The target was a radical SAM core domain-containing protein from an Acidobacteriota bacterium.

Target sequence: MIVRDVELLRKFAENNHLSVHVTVTTMDIELARILEPRAPRPDLRMQTVRELANAGLSVGVNCAPVLPEITDSVANLESVVAAALEAGAHRIHANPLYLKPCSEKVFMPFLAEQFPHLVEGYKQRYAKGAFLSKSYHERISKLMDRLLQKHNFRPRRRERRFIQTPEWQEEQMKLF

Starting minibinder sequence: MFRLPGYRILSADIYILFDDRIIIALIVEDEDGEEYWGVIEYSADDLDDFSRLNFPLSELRRR

A model of the two together, with the target as the first chain:
Amino acid sequence: MIVRDVELLRKFAENNHLSVHVTVTTMDIELARILEPRAPRPDLRMQTVRELANAGLSVGVNCAPVLPEITDSVANLESVVAAALEAGAHRIHANPLYLKPCSEKVFMPFLAEQFPHLVEGYKQRYAKGAFLSKSYHERISKLMDRLLQKHNFRPRRRERRFIQTPEWQEEQMKLF
Amino acid sequence: MFRLPGYRILSADIYILFDDRIIIALIVEDEDGEEYWGVIEYSADDLDDFSRLNFPLSELRRR
Repeated sequence: MIVRDVELLRKFAENNHLSVHVTVTTMDIELARILEPRAPRPDLRMQTVRELANAGLSVGVNCAPVLPEITDSVANLESVVAAALEAGAHRIHANPLYLKPCSEKVFMPFLAEQFPHLVEGYKQRYAKGAFLSKSYHERISKLMDRLLQKHNFRPRRRERRFIQTPEWQEEQMKLF
Repeated sequence: MFRLPGYRILSADIYILFDDRIIIALIVEDEDGEEYWGVIEYSADDLDDFSRLNFPLSELRRR
């Protein structure tokens, strides 16, 4: 993100509510290149978070999608939490993969190409629908809570709740 | 930042998502004080200059 864009956003935020949300799935550069070939490297994305936070903007990091057996290890999630905290993120979240049919058509060939040994397990995990199990979601949520406590993370609040409709919340879940 | 003739931008959420997808959600106000909201996805090419973004008025919905 260029310096001009940060200054534009900062001036906008002087008179308006602005929240920026940045997704970082992993800090492992090689893994990120496999998962997100069109995205900047994870360290460059965290640099963007740092620049936004240093400008006084409300910025959060979302470790998403959390991919079973790819990005859901304690080590991977902790590396993202630590980097986001170091960058000055106001919020840190994680969301497990939501795999609706249209996304499945893109994701499953990718999985077969890059992680063929995981294909059968993923088919089983999503056999009942687009969401991972409640127990999986609880496990990730509890792990994130422990990591945030371990790193003494204190979320900052500078937001207006202007988009809180059920329709938008469902669409946000589908972004991951 | 956005060119929305007849509207004032009240708030924005900018999502820089997985594989560099970008979504912007806005709340705006017309000159009569009526509030609207809109959500649109932008390509990376569209976001090389935030000052030049075009948000289609047809995407705005009354709150």

All structures and effects on binding described here came from computational predictions of the complex, not from measurements.

Round 1 combined L10Y and Y15R, and the variant was predicted to bind far worse than the starting design, which remained the current lead. In the binder's first strand, Leu10 had only grazed target His17, but Tyr15 had rested against target His21, Trp168 and Leu175 and hydrogen-bonded to Gln172. The variant could not be placed reliably on the target. Exchanging a well-surrounded aromatic ring for a flexible, charged chain was the likelier cause.

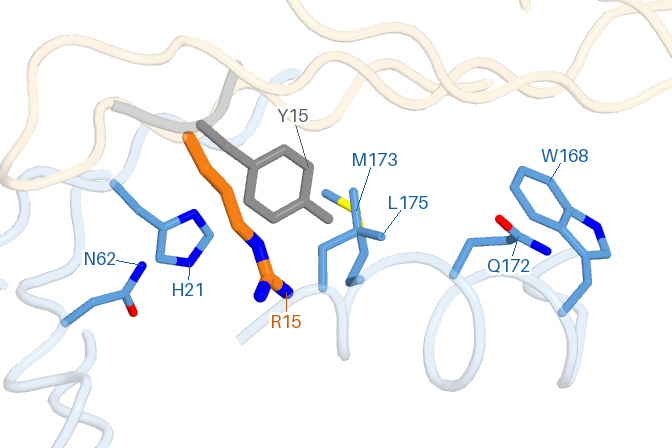
Y15R near target His21, Trp168, Gln172 and Leu175, with the old side chain gray, the new one orange and target residues blue. Here and below, any dashes link polar atoms that lie close in one sampled model; the description keeps to bonds found in a majority of the models.

Introduced together in round 2, I9A, L10M, F18L and R21M left predicted affinity about the same. In the binder's first strand, Ala9 still reached target Phe12, Met10 formed a backbone hydrogen bond with target His17, and Leu18 kept the contact with target Glu36 while trading Pro65 for Thr23. Binder Met21, in the second strand, gave up a marginal contact with target Leu175. These positions appeared to tolerate some variation, but the mutations were not kept.

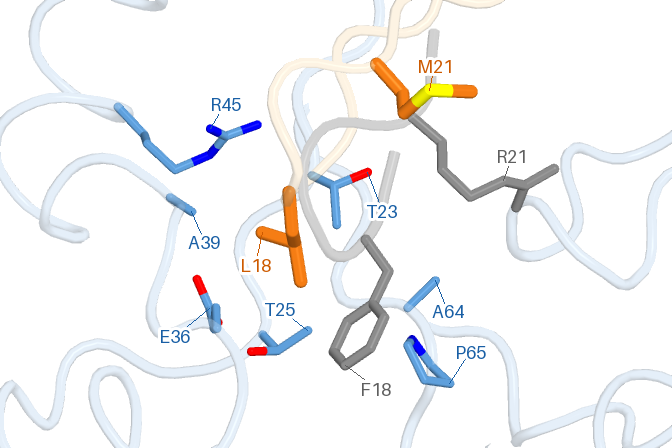
F18L and R21M, with target Thr23, Glu36, Arg45 and Pro65.

What A25T and L26W produced in round 3 was much weaker predicted binding. Both lay in the binder's second strand, where position 26 made no lasting target contact before or after. Thr25 lost the contact that Ala25 had made with target Trp168, and binder Val39 lost that ring too. The branched, polar threonine may have fitted poorly there, or the new tryptophan may have disturbed the binder's sheet. The current lead stood.

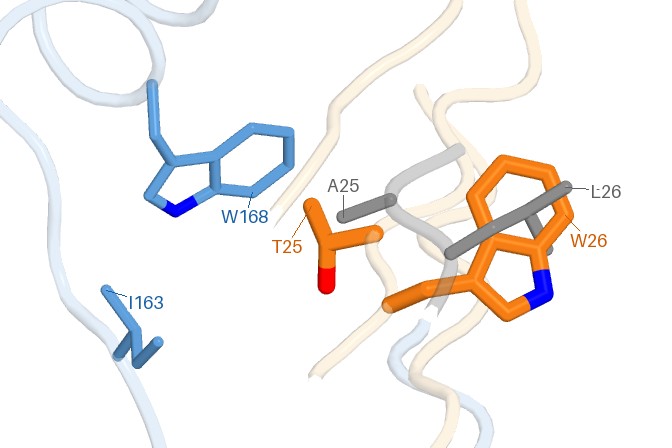
A25T and L26W, with target Ile163 and Trp168.

In round 4, predicted affinity for the R21W and I23E variant stayed roughly level. In the binder's second strand, Glu23 lost the isoleucine's hydrophobic contact with target Leu175, and Trp21 merely brushed target Arg38. Meanwhile binder Asp19 gained a hydrogen bond to the backbone of target Ala39, and binder Asp20 met target Pro40. Gains and losses may have cancelled, and neither mutation was retained.

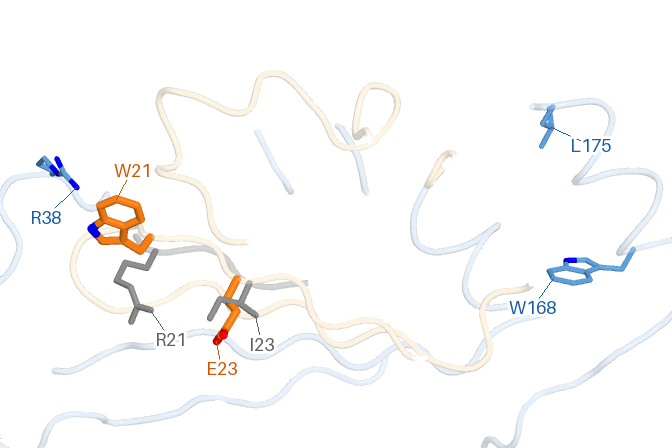
I23E and R21W, with target Arg38, Trp168 and Leu175.

The round 5 variant, carrying D13W and F50E, was expected to bind far worse, and it yielded no dependable model of the complex. Binder Asp13, in the first strand, had hydrogen-bonded to target His21, while binder Phe50, in a loop, had covered Leu8 and Leu9 on a target helix. Bulk at the polar site or charge on the hydrophobic one could each have been responsible. Both were discarded.

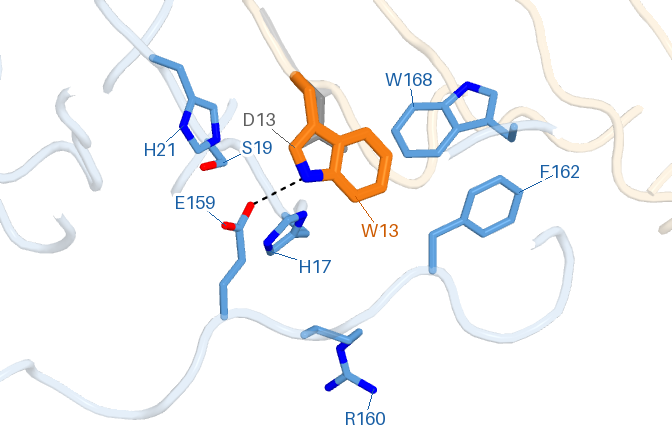
D13W, with target His17, Ser19, His21 and Phe162.

Round 6 brought S11D, I14S, D19L and L26F, which were computed to be far worse than the current lead. No trustworthy binding arrangement emerged. Binder Ser11 had touched target Phe162, while binder positions 19 and 26 had made little or no contact. Binder Ile14 had lain against target Leu18 and formed backbone hydrogen bonds with Ser19 and His21, pairing a binder strand with a target strand. Serine, smaller and less inclined to form strands, plausibly undermined that pairing.

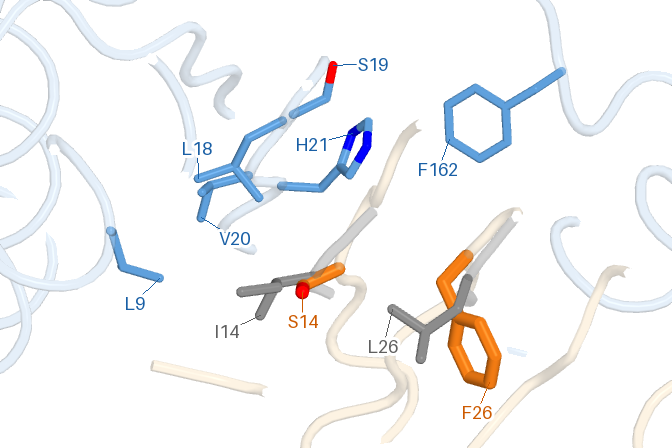
I14S and L26F laid onto the earlier design's pose, with target Leu9, Leu18, Ser19 and His21.

Introduced into the binder's loops in round 7, D20N and F50W improved predicted affinity. Binder Asn20 gave up the aspartate's salt bridge with target Arg45 and lay against target Arg38 instead. Where binder Phe50 had touched target Leu8 and Leu9, Trp50 reached Met1, Asp5 and Leu9, and nearby binder Asp48 gained a backbone hydrogen bond to target Arg4. The larger ring probably covered the helix better, although its effect was not separated from that of D20N. This variant became the current lead.

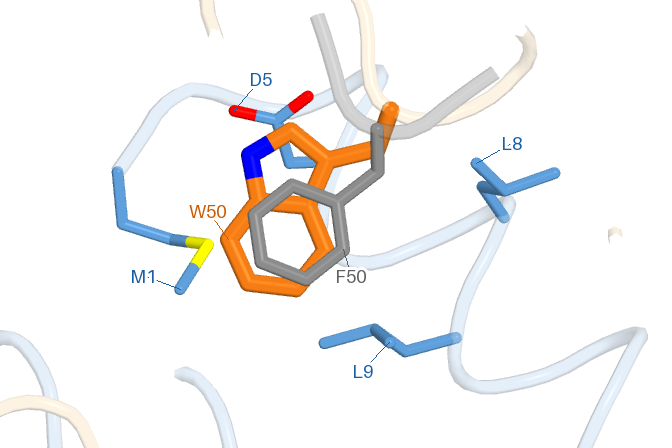
F50W, with target Met1, Asp5, Leu8 and Leu9.

In round 8, Y15E, L17V, N20L and W37T produced much weaker predicted binding and were rejected. Binder Glu15 hydrogen-bonded to target Thr23 and Asn62 but lost the tyrosine's contact with Trp168. Binder Val17 scarcely reached target Thr23, binder Leu20 added a contact with target Leu175, and position 37, in the third strand, stayed clear of the target. The binder shifted, and its Phe18 lost a backbone hydrogen bond to target Thr23. The new polar contacts seemed a poor substitute for the aromatic ring.

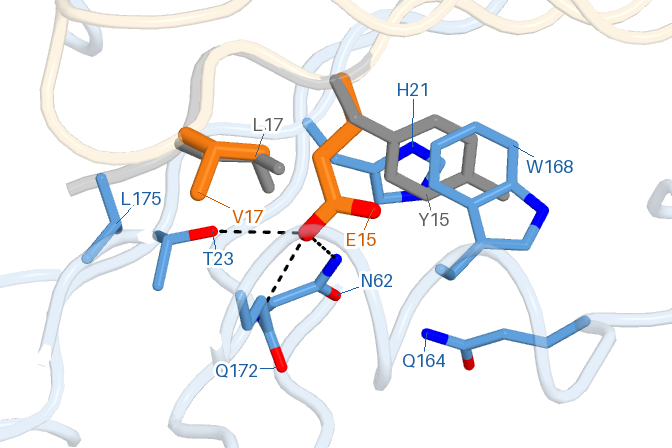
Y15E and L17V, with target His21, Thr23, Asn62 and Trp168.

Predicted affinity went up with the round 9 mutations, I16V, F18P, D19E and D48R. Binder Val16 preserved the strand pairing with target His21 and Thr23 and touched Ile2 as well as Val22. Binder Pro18, at the strand's end, sat against target Thr23 and Glu36. Binder Glu19 reached the target loop at Glu36, Arg38 and Ala39 and hydrogen-bonded to the Arg38 backbone, which the shorter aspartate had not done. Arg48, in the binder's helix, lost the hydrogen bond to target Arg4.

Elsewhere, binder Trp37 met target Ile163, and binder Trp50 gained contact with target Ile2 and a hydrogen bond to Asp5. The benefit could not be assigned to any one mutation, and all four passed into the current lead.

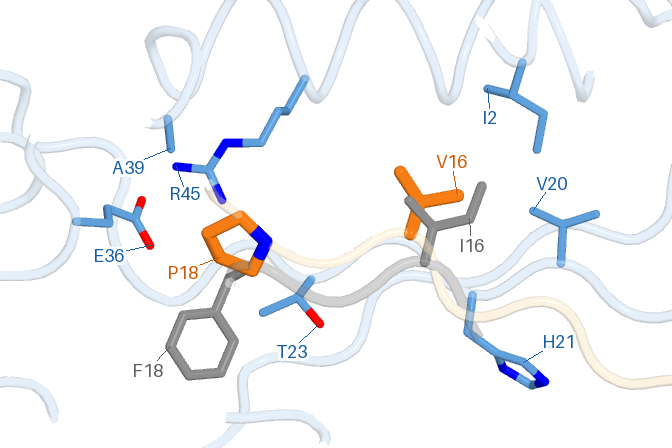
F18P and I16V, with target Ile2, His21, Thr23 and Glu36.

The Y15H and W50L variant of round 10 was modelled as binding far worse and was set aside. Binder His15 still touched target His21 and reached Trp168 and Gln172, but lost Leu175. Binder Leu50 retained contact with target Asp5 and Leu9 but lost Ile2, Leu8 and the tryptophan's hydrogen bond. Shrinking both aromatic residues probably left two separate patches less well covered.

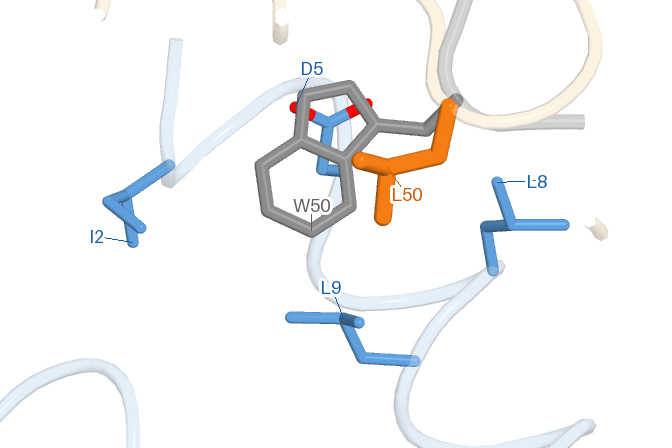
W50L, with target Ile2, Asp5, Leu8 and Leu9.

Round 11 tested A12R, L17F, E19D and I23R, with a predicted result far below the current lead. Binder Arg12 kept its backbone pairing but lay against target Asn16 and Leu18 instead of Phe12, and binder Met1 and Ile9 also lost contacts with that target helix. Binder Asp19 no longer held the target loop, Arg23 lost target Leu175, and Phe17 remained marginal. The long arginine at position 12 may have pushed the binder off the helix. None was kept.

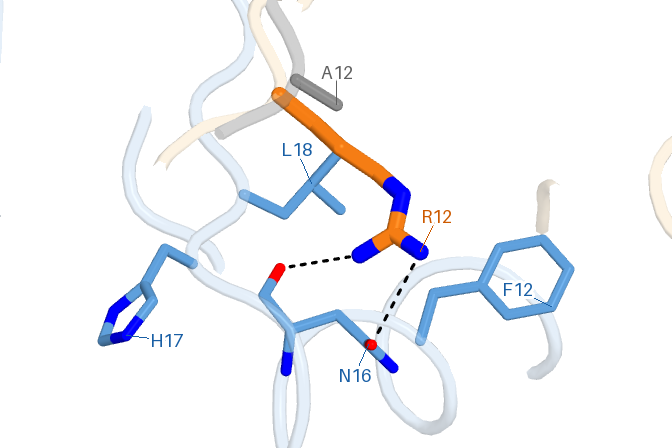
A12R, with target Phe12, Asn16, His17 and Leu18.

Introduced in round 12, D13E and W50L compromised predicted affinity and were dropped. Binder Glu13 kept the hydrogen bond to target His21 and added a salt bridge with Arg158. Binder Leu50 again lost target Ile2, Leu8 and the hydrogen bond to Asp5. The salt bridge apparently did not repay that loss.

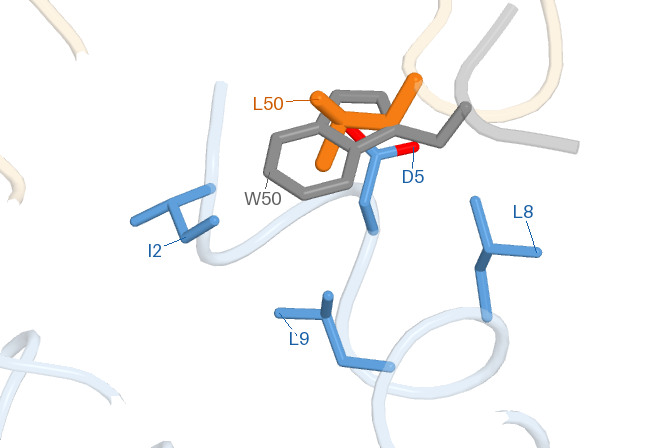
W50L beside target Ile2, Asp5, Leu8 and Leu9.

What E29R and W50L produced in round 13 was weaker predicted binding, so the current lead stood. Position 29, in the binder's second strand, had no lasting target contact with either charge, which pointed toward W50L. Binder Leu50 made a backbone hydrogen bond to target Asp5 but covered less of the helix, and binder Asp49 came close to the like-charged Asp5.

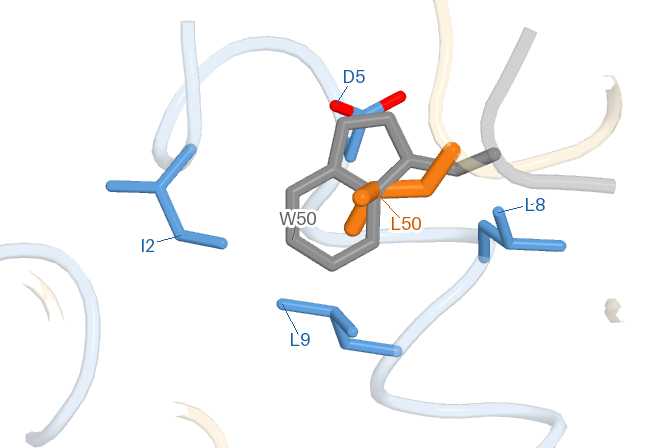
W50L and the target helix residues Ile2, Asp5, Leu8 and Leu9.

In round 14, predicted affinity for the I9S, A12E, L17T and I23V variant fell sharply, and no credible complex was obtained. Binder Ile9 and Ala12 had both touched target Phe12, while binder Ile23 and, faintly, Leu17 had met target Leu175. Alanine had been tolerated at position 9, so lost size alone was an unlikely explanation there. Polarity and charge beside the phenylalanine ring seemed more plausible. The variant was rejected.

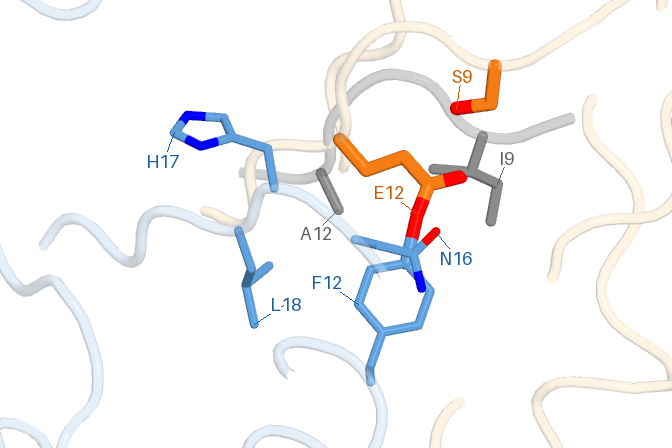
A12E and I9S, with target Phe12, Asn16, His17 and Leu18.

The round 15 variant, with S11D, A12R, L17S and P18S, was expected to bind far worse and was also left behind. Its placement on the target was uncertain. Binder Ser11 and Leu17 had been peripheral, whereas Ala12 had sat against target Phe12 and Pro18 against target Thr23 and Glu36. Crowding at position 12 was again a suspect, though the serines could also have loosened the end of the strand.

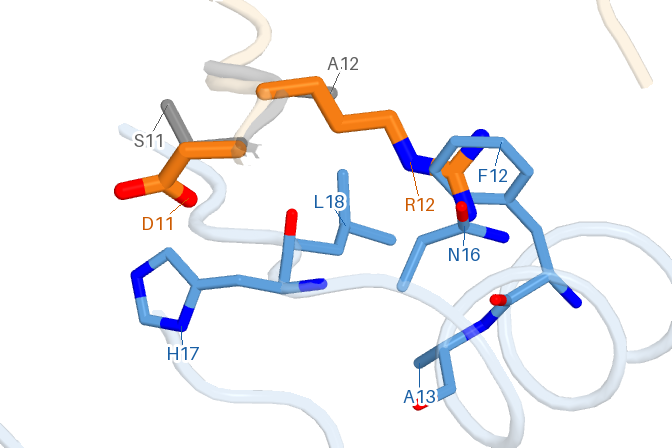
A12R and S11D laid onto the earlier design's pose, with target Phe12, Asn16, His17 and Leu18.

Round 16 combined Y7F, L17G, P18S and L47S, which were computed to be far worse than the current lead. Binder Ser18 left target Thr23 and Glu36 for Ala39 and a backbone hydrogen bond with Leu175. Ser47, in the binder's helix, lost the leucine's contact with target Met1. Binder Gly17 made only glancing contacts, and loop position 7 made no lasting ones. Glycine followed by serine may have made the strand end too flexible. The mutations were not adopted.

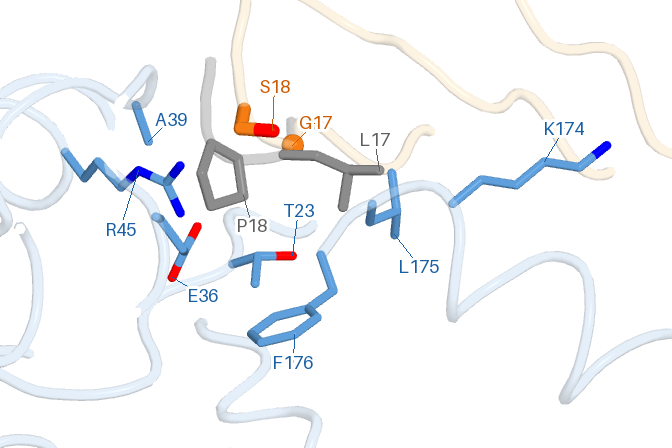
P18S and L17G, with target Thr23, Glu36, Ala39 and Leu175.

Introduced in round 17, A12L, L17V, V39A and S51H severely compromised predicted affinity, leaving no reliable complex and the current lead unchanged. Binder Val39, in the third strand, had touched target Trp168, binder Ser51 had touched target Leu8, and Leu17 had been peripheral. Leucine at position 12 was uncharged, suggesting that size could matter beside target Phe12, although the other mutations clouded that inference.

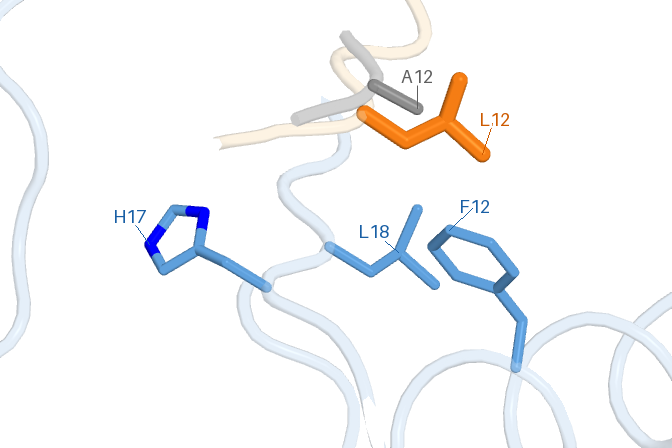
A12L, with target Phe12, His17 and Leu18.

In round 18, L17M and W50L produced weaker predicted binding and were not retained. Binder Met17 reached target Phe176. Binder Leu50 touched target Asp5, Leu8 and Leu9, but lacked the tryptophan's contact with Ile2 and its hydrogen bond. Every variant containing W50L had fallen behind, whatever accompanied it, which argued for tryptophan at this site.

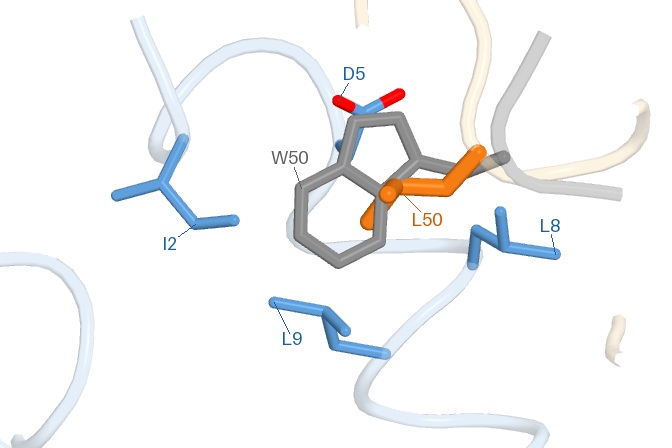
W50L next to target Ile2, Asp5, Leu8 and Leu9.

Predicted affinity dropped steeply in round 19 with F2Y, I14Y, P18A and N20I, and the binder could not be positioned with confidence. Binder Phe2, in a loop, had touched target Phe12, Pro18 had met target Thr23 and Glu36, and Asn20 had only skimmed target Pro40. Tyrosine at position 14 may have been too bulky beside target Leu18. Together with the earlier serine variant, this hinted that the site suited a medium-sized hydrophobic residue.

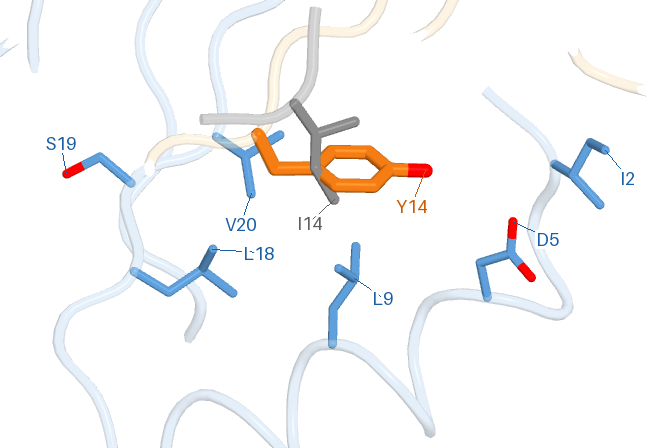
I14Y, with target Ile2, Leu9, Leu18 and Val20.

The best design overall came from round 9 and carried I16V, F18P, D19E, D20N, D48R and F50W. It was predicted to bind far better than the starting design, with a confidently modelled interface.

Final minibinder sequence: MFRLPGYRILSADIYVLPENRIIIALIVEDEDGEEYWGVIEYSADDLRDWSRLNFPLSELRRR

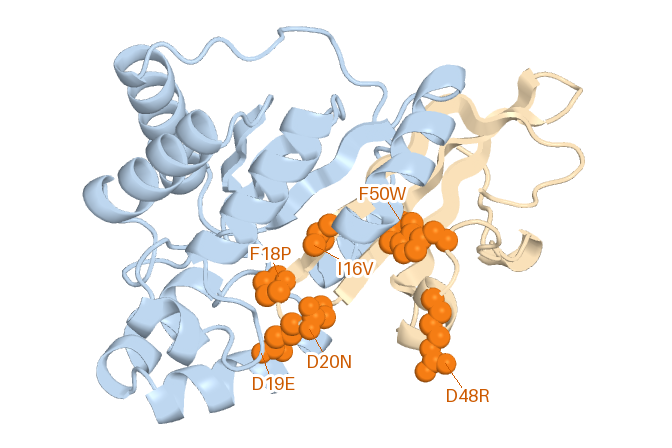
The whole final complex, with the target pale blue, the binder pale orange and side chains that differ from the start as orange spheres.

The predictions favored a binder whose first strand paired, through the backbones of Ala12, Ile14 and Val16, with target His17, Ser19, His21 and Thr23. Along that binder strand, they favored a small residue at 12 beside target Phe12, aspartate at 13 to hydrogen-bond with target His21, medium-sized branched hydrophobic residues at 14 and 16, and tyrosine at 15 against target His21 and Leu175. Binder Pro18 and Glu19 suited the approach to the target loop from Glu36 to Ala39.

On either side of the strand, the models favored hydrophobic cover. Binder Trp50 spanned target Ile2, Asp5, Leu8 and Leu9, binder Met1, Phe2 and Ile9 gathered around target Phe12, and binder Ala25, Trp37 and Val39 met target Trp168. Because mutations always came in groups, each preference remained an inference. The changes the predictions argued against were enlarging position 12, replacing Ile14 or Tyr15, shrinking Trp50, making the strand end flexible, and giving up aromatic contacts for added salt bridges or hydrogen bonds.